Researcher: The starting design is a nanobody against the flagellar protein FliT.

Target: MSVLKQCVDECRQCARLFRLGRDVEAALTMVDVFDEAQRLLSTAPRDIQLKWTQVLTHMLECQERQDWLGLADFMEYESVDLLESVQV

Nanobody: EVQLVESGGGVVQPGGSLRLSCAASGFTVSSYLMAWYRQAAGIERELIASIQIDGSTVYVDSVKGRFTISRDNSENTMYLQMNSLRAEDTGLYYCARIQLRGRLSIYWGQGTLVTVSS

Predicted structure:
């Protein structure tokens, strides 16, 4: 399994934890997931890096207002879509 | 304690230039993902430029070629050079520190107002 595919799977697992209301466990997992995603995307085209920063902003704003379902949606959909866009 | 203080905002005519500064204390600017955002009236705050830890820079299309993000590590300050300003550039400009290690967070400055008007 590629490192990118593993990161996508971890995003989905983290989103599931948020949806289950296991938000402390999900938040700890999210630290590792975001560190890996940042590393993988750091070599991506600059427009992709910008989009990642925008998605990060939305997710961290969700975290600040404790919108865990909104955070899960961004993680499962926007983050995964972005990561998968650089597979090819 | 972490602080971000923006300065350099003001009133300028279309086609003019401004240089914004984001003075940081309590951390080293080169160790974090740093970014500039702007907020126009009636619009959510939008990312416009960022500078990565390795110094590489990215911009939204609407500011490419007109704005330059940079940092001066000796002064622990990030800058935004804004040239060829347009009326649509009017807004409140924020610098931000994005932390991706340990506890994830965005730390916001208080903003500096830029008005482009004839």
């Amino acid at each position: 399994m590629s490192v990118l595919k593993q990161c996508v799977d971890e995003c989905r697992q983290c989103a599931r934890l948020f949806r289950l209301g296991r938000d402390v466990e999900a938040a700890l997992t999210m630290v590792d997931v975001f560190d890996e995603a940042q590393r993988l995307l750091s070599t991506a085209p600059r427009d992709i890096q910008l989009k990642w920063t925008q998605v990060l902003t939305h997710m961290l704003e969700c975290q600040e207002r404790q919108d865990w379902l909104g955070l899960a949606d961004f993680m499962e959909y926007e983050s995964v879509d972005l990561l998968e866009s650089v597979q090819v | 304690e972490v602080q971000l203080v923006e300065s350099g905002g003001g009133v300028v005519q279309p086609g003019g230039s401004l240089r914004l500064s984001c003075a940081a204390s309590g951390f080293t600017v080169s160790s974090y993902l740093m970014a500039w955002y702007r907020q126009a009236a009636g619009i959510e705050r939008e990312l416009i430029a960022s500078i990565q830890i390795d110094g590489s820079t990215v911009y939204v299309d609407s500011v490419k070629g007109r704005f330059t993000i940079s940092r001066d590590n000796s002064e622990n300050t990030m800058y935004l050079q804004m040239n060829s300003l347009r009326a649509e550039d009017t807004g409140l400009y924020y610098c931000a520190r994005i932390q991706l290690r340990g506890r994830l967070s965005i730390y916001w400055g208080q903003g500096t107002l830029v008005t482009v008007s004839s």

Numbering each chain sequentially, rather than by an antibody scheme, how does the binder sit?

Modeller: All structures and binding effects here are predicted, not measured. The binder lies against FliT's helices. In CDR3, L104 rests on target M30, V31 and F34, with a backbone hydrogen bond to Q63; L100 meets target Q38 and L56, and I106 covers target L60. In CDR2, Q52 hydrogen-bonds to target Q38, T57 makes a backbone hydrogen bond to target R46, and V58 touches target R46 and L50. Framework Y37, L47, V60 and W108 together cover target L50, T53, Q54 and T57.

Researcher: What does the binder substitution S105I do?

Modeller: It is predicted to diminish binding. The CDR3 serine only grazes target L60, and the mutant has no reliable pose to explain the loss.

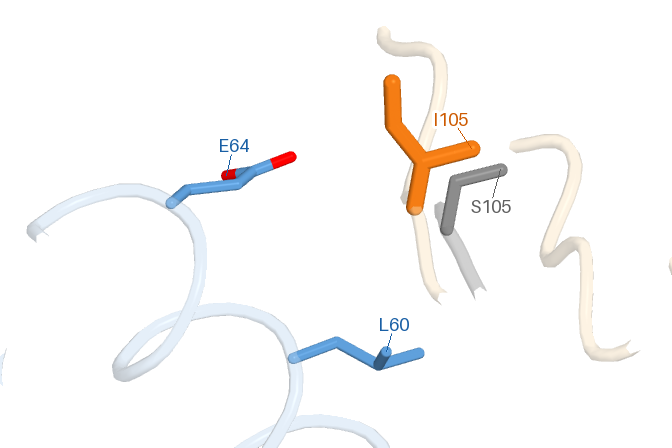
S105I with target L60 and E64, showing the old side chain in gray, the new in orange and target residues in blue. Dashes in these pictures mark polar contacts in a single prediction; some don't hold up in repeat predictions, and the text doesn't count them.

Researcher: And G102F with L104N?

Modeller: The pair is expected to diminish binding, and no dependable pose emerges. Binder G102 brushes target V31, while L104 covers the hydrophobic patch there. Polar asparagine may suit that patch poorly, but the phenylalanine could also be responsible.

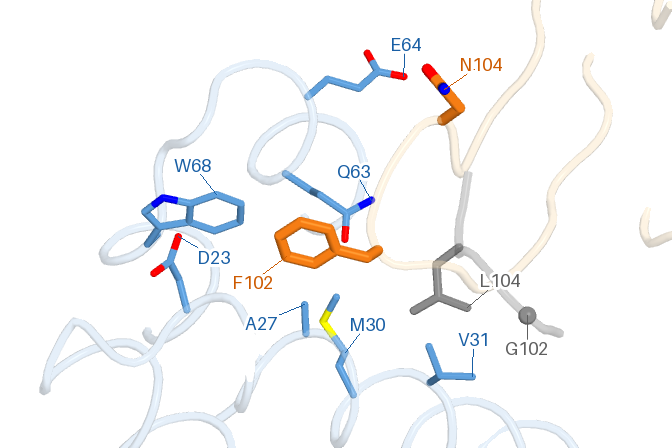
G102F and L104N laid onto the parent's pose, with target M30, V31 and Q63.

Researcher: What about V58A with I106N?

Modeller: Predicted binding diminishes, and the mutant cannot be placed confidently. Shrinking valine over target R46 and L50, or putting an amide against target L60, could each cost nonpolar contact.

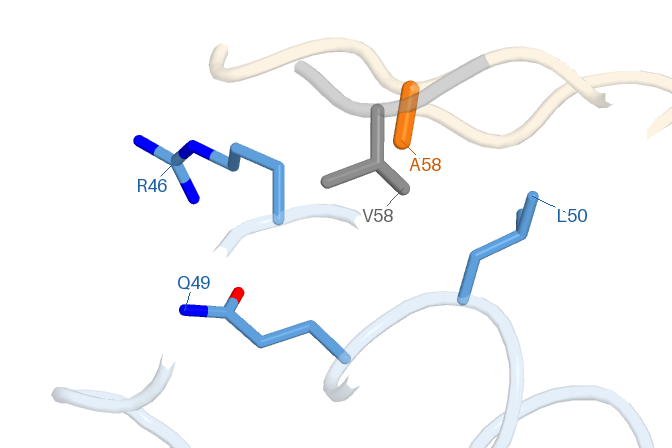
V58A with target R46, Q49 and L50.

Researcher: How does L33I fare in CDR1?

Modeller: It is predicted to boost binding and becomes the parent. Leucine skims target Q38 and T53, and isoleucine only Q38, so the contacts leave the gain unexplained.

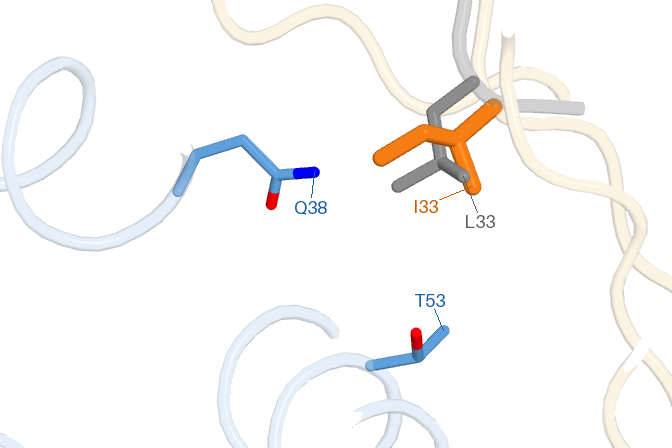
L33I with target Q38 and T53.

Researcher: And S105N?

Modeller: This mutant is predicted to diminish binding. Asparagine keeps serine's faint touch on target L60 and adds one on E64. Binder I106 gains target T57, but binder L47 loses target L50, which may matter more.

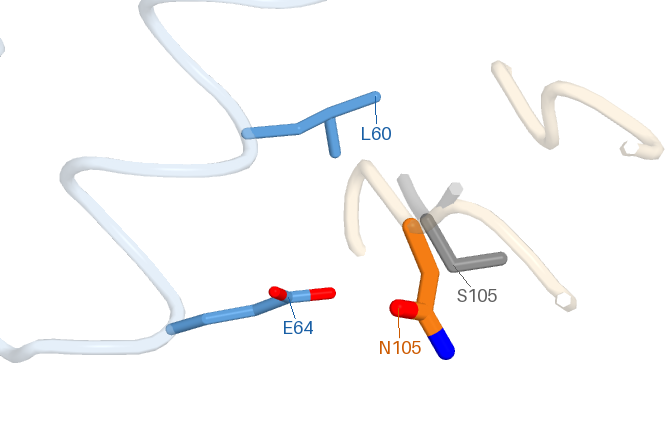
S105N with target L60 and E64.

Researcher: What happens with L104I?

Modeller: Diminished binding is predicted. Isoleucine keeps the contacts with target M30, V31, F34 and Q63, but binder R101 now sits near target R39, and their positive charges may repel.

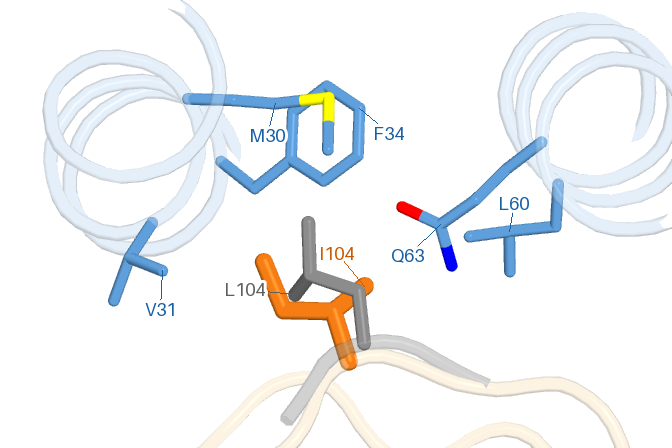
L104I with target M30, V31, F34 and Q63.

Researcher: What about S56N in CDR2?

Modeller: It is predicted to boost binding and is carried forward. Serine hardly reaches target Q49, whereas asparagine lies against target R46 and hydrogen-bonds to it. The amide probably has the right reach to accept a bond from arginine.

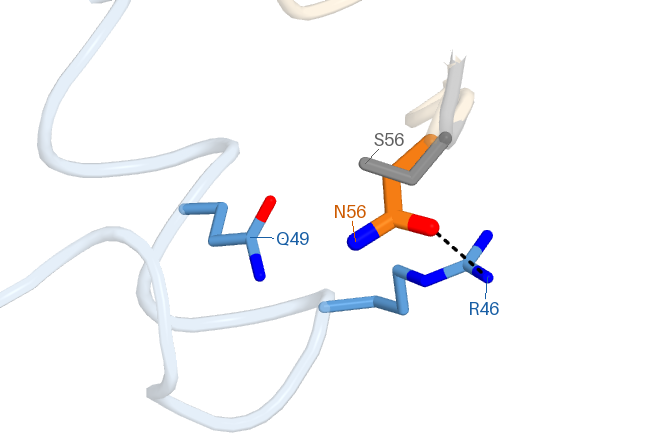
S56N with target R46 and Q49.

Researcher: And Q99N with L104P, both in CDR3?

Modeller: Together they are predicted to boost binding greatly, giving a new parent. Neither residue at binder position 99 has a lasting target contact. Proline gives up target M30 but retains V31, F34 and the backbone bond to Q63, while binder L100 gains target F34. Its ring may hold the loop in a favorable shape, though the credit cannot be divided between the substitutions.

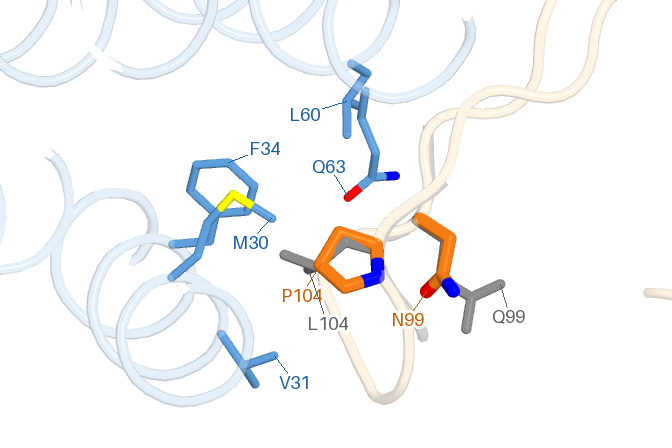
L104P and Q99N with target M30, V31, F34 and Q63.

Researcher: What does N56Y with I106T do?

Modeller: It is expected to diminish binding sharply. In the parent, N56 bonds to target R46 and I106 rests on target T57 and L60. Either interaction could suffer, but the mutant's pose is too uncertain to tell.

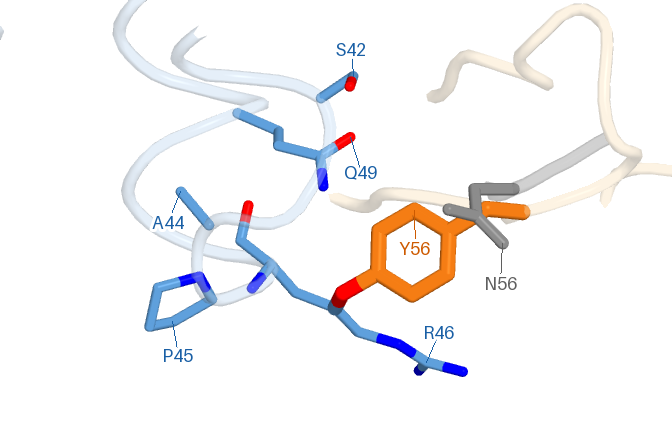
N56Y with target S42, R46 and Q49.

Researcher: And T57Q with V58L in CDR2?

Modeller: Predicted binding is about unchanged, so the parent stays. Glutamine preserves the backbone bond to target R46, and leucine adds target Q49 to valine's contacts. Binder N56 gains a hydrogen bond to target Q49 but loses its packing against R46, perhaps an even trade.

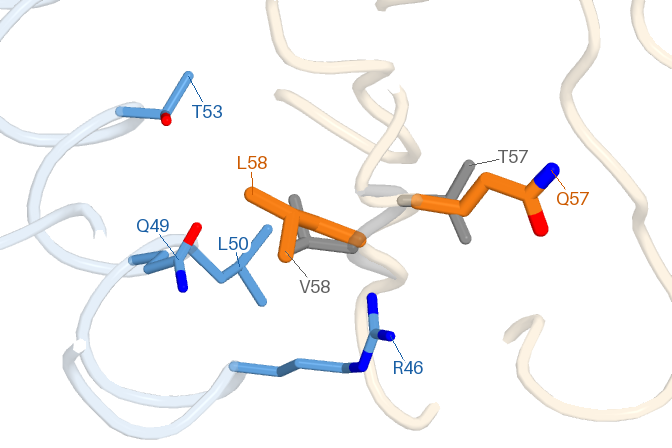
V58L and T57Q with target R46, Q49, L50 and T53.

Researcher: How about I98T in CDR3?

Modeller: It is predicted to diminish binding greatly. Isoleucine lightly touches target T53, T57 and L60; threonine lightly touches target L56 and L60. Such faint contacts do not explain the size of the loss.

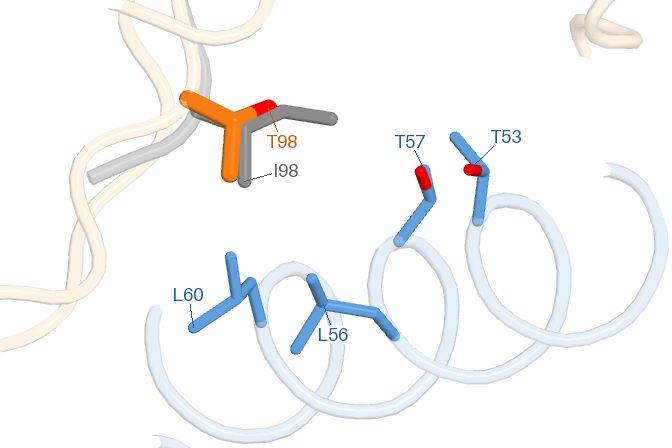
I98T with target T53, L56, T57 and L60.

Researcher: And D54E in CDR2?

Modeller: Computed binding holds about level, and the substitution is not kept. Both acidic side chains merely brush target S42.

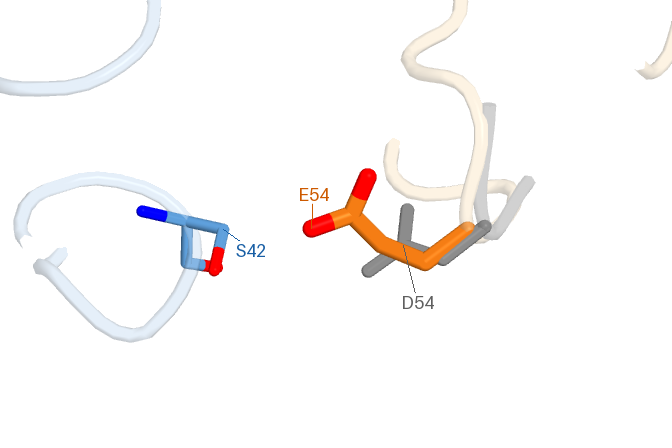
D54E with target S42.

Researcher: What about S50H in CDR2 with S105L?

Modeller: Strongly diminished binding is predicted. Histidine turns a glancing contact with target T53 into packing and a hydrogen bond, while leucine, like serine, skims target L60 and Q63. However, binder Q52 loses the bond it makes to target T53 in this parent, and binder T57 loses its backbone bond to target R46. Histidine may displace its neighbors, though leucine could contribute.

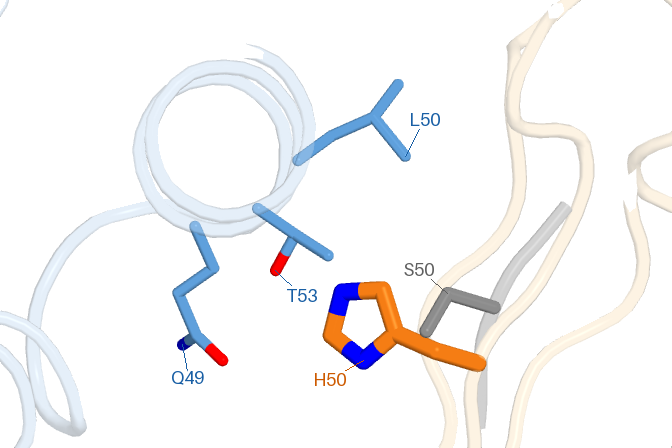
S50H with target Q49, L50 and T53.

Researcher: And I33V with N56R?

Modeller: These are predicted to diminish binding severely, leaving no trustworthy pose. Binder I33 only grazes target Q38, whereas N56 bonds to target R46. An arginine facing that arginine could be repelled, but its effect is not isolated.

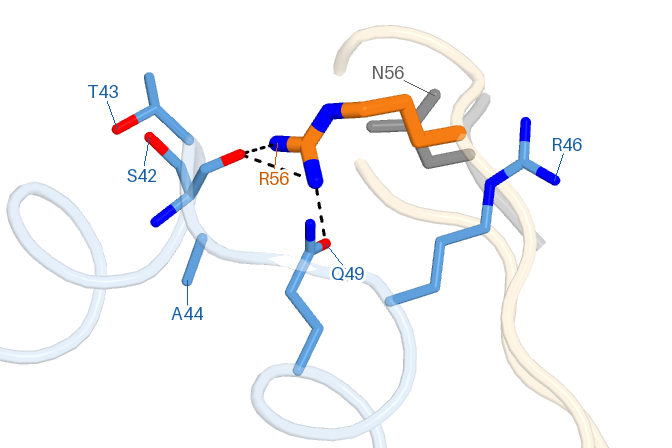
N56R with target S42, R46 and Q49.

Researcher: What does binder T57Y do?

Modeller: It leaves predicted binding much the same, and the parent stands. The bond to target R46 persists, presumably because it relies on backbone rather than this side chain.

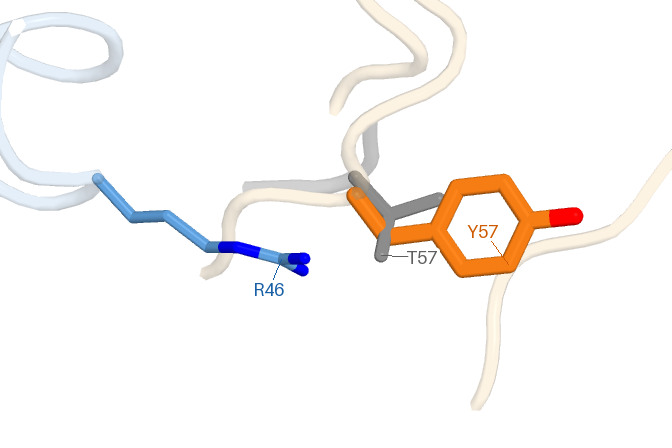
T57Y with target R46.

Researcher: How does Q52N with I98F fare?

Modeller: Modelled binding diminishes greatly. The shorter asparagine loses the bond to target T53 and only brushes Q38. Phenylalanine presses on target T53, which isoleucine merely skimmed, and binder W108 loses target E61. The added bulk apparently fails to compensate, and either substitution may be at fault.

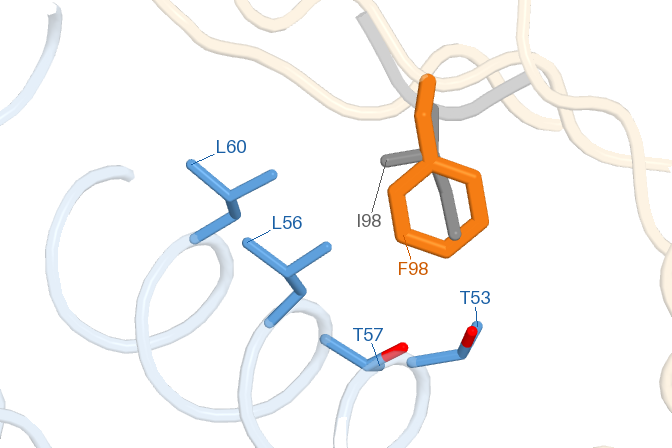
I98F with target T53, L56, T57 and L60.

Researcher: And S105Y?

Modeller: It is predicted to diminish binding steeply. Tyrosine sits more firmly than serine on target L60 and Q63, and binder I98 gains target T57. Yet binder P104 loses target V31, F34 and the bond to Q63, suggesting that the ring pries its neighbor away.

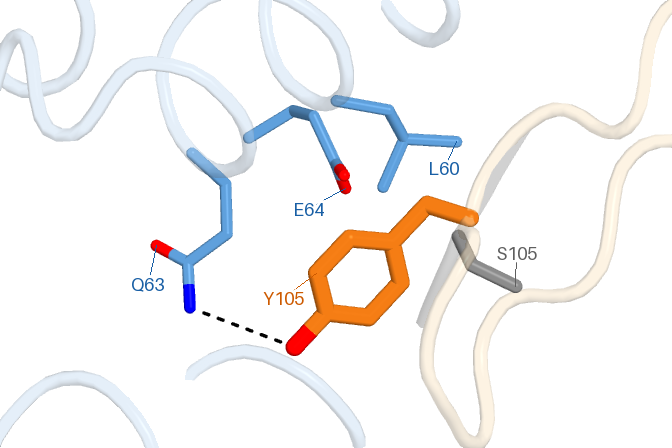
S105Y with target L60, Q63 and E64.

Researcher: What about N56Y alone?

Modeller: By itself it is predicted to diminish binding greatly. Tyrosine lies against target R46 and Q49 without asparagine's hydrogen bond, and binder Q52 loses its bond to target T53. This could account for the earlier paired loss, although it does not show that I106T is harmless.

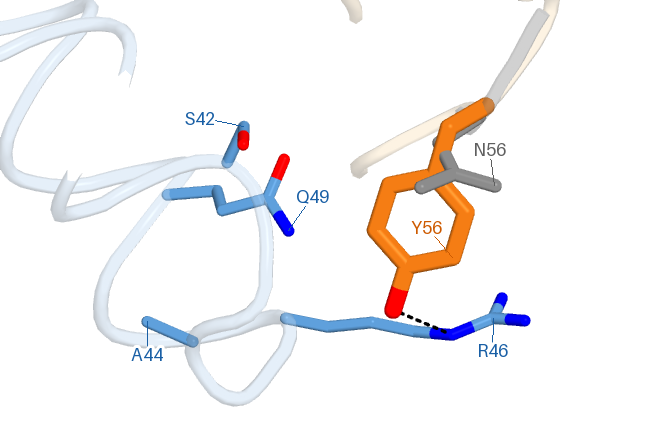
N56Y with target S42, A44, R46 and Q49.

Researcher: And P104M?

Modeller: That is expected to diminish binding. Methionine keeps proline's contacts and adds target M30, but binder L100 loses target F34. With binder N99 unchanged, this suggests that proline itself helps, perhaps by positioning L100.

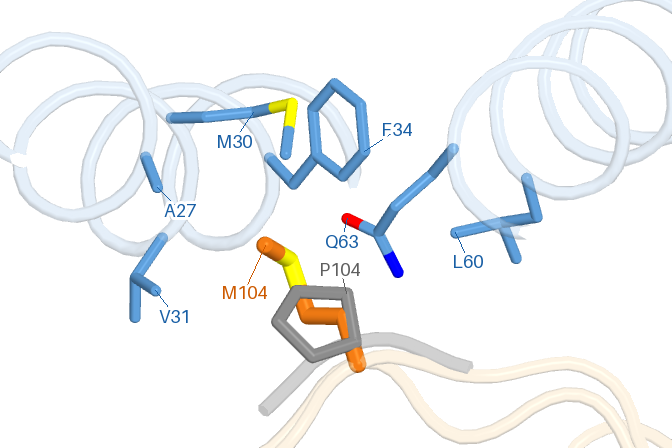
P104M with target M30, V31, F34 and Q63.

Researcher: Which design comes out best overall?

Modeller: The one carrying L33I, S56N, Q99N and L104P, which together are predicted to boost binding greatly over the start, with a confidently modelled interface.

Its sequence: EVQLVESGGGVVQPGGSLRLSCAASGFTVSSYIMAWYRQAAGIERELIASIQIDGNTVYVDSVKGRFTISRDNSENTMYLQMNSLRAEDTGLYYCARINLRGRPSIYWGQGTLVTVSS

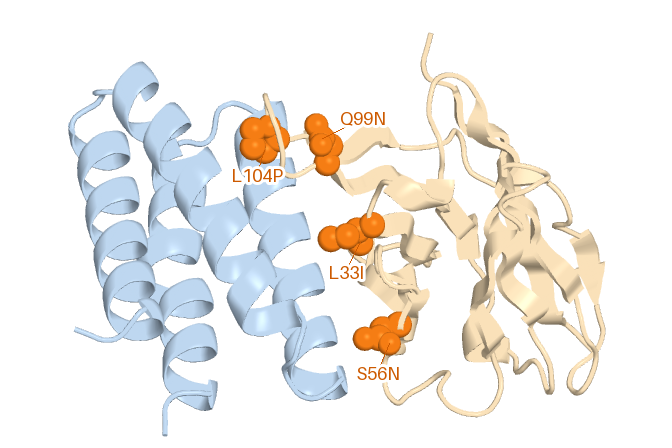
The whole final complex, with the target pale blue, the binder pale orange and side chains that differ from the start as orange spheres.

Researcher: What does this target want from a binder?

Modeller: The predictions favor nonpolar CDR3 side chains on its helices: P104 on target V31 and F34, with the backbone bond to Q63; L100 on target F34, Q38 and L56; and I106 on target T57 and L60. Positively charged binder R101 adds a salt bridge to target D35.

In CDR2 they favor hydrogen-bonding amides, N56 for target R46 and Q52 for target T53. Aliphatic binder L47, V58 and V60 gather around target L50, while aromatic Y37 engages target T57, and W108 meets target E61 and E64. Binder positions 54 and 57 tolerate the substitutions tried.

They also favor keeping isoleucine at binder positions 33 and 98 and a small serine at 105, and avoiding tyrosine, and possibly arginine, at 56. Extra contact from a larger side chain tends not to pay when neighboring hydrogen bonds or the hold on target F34 are lost.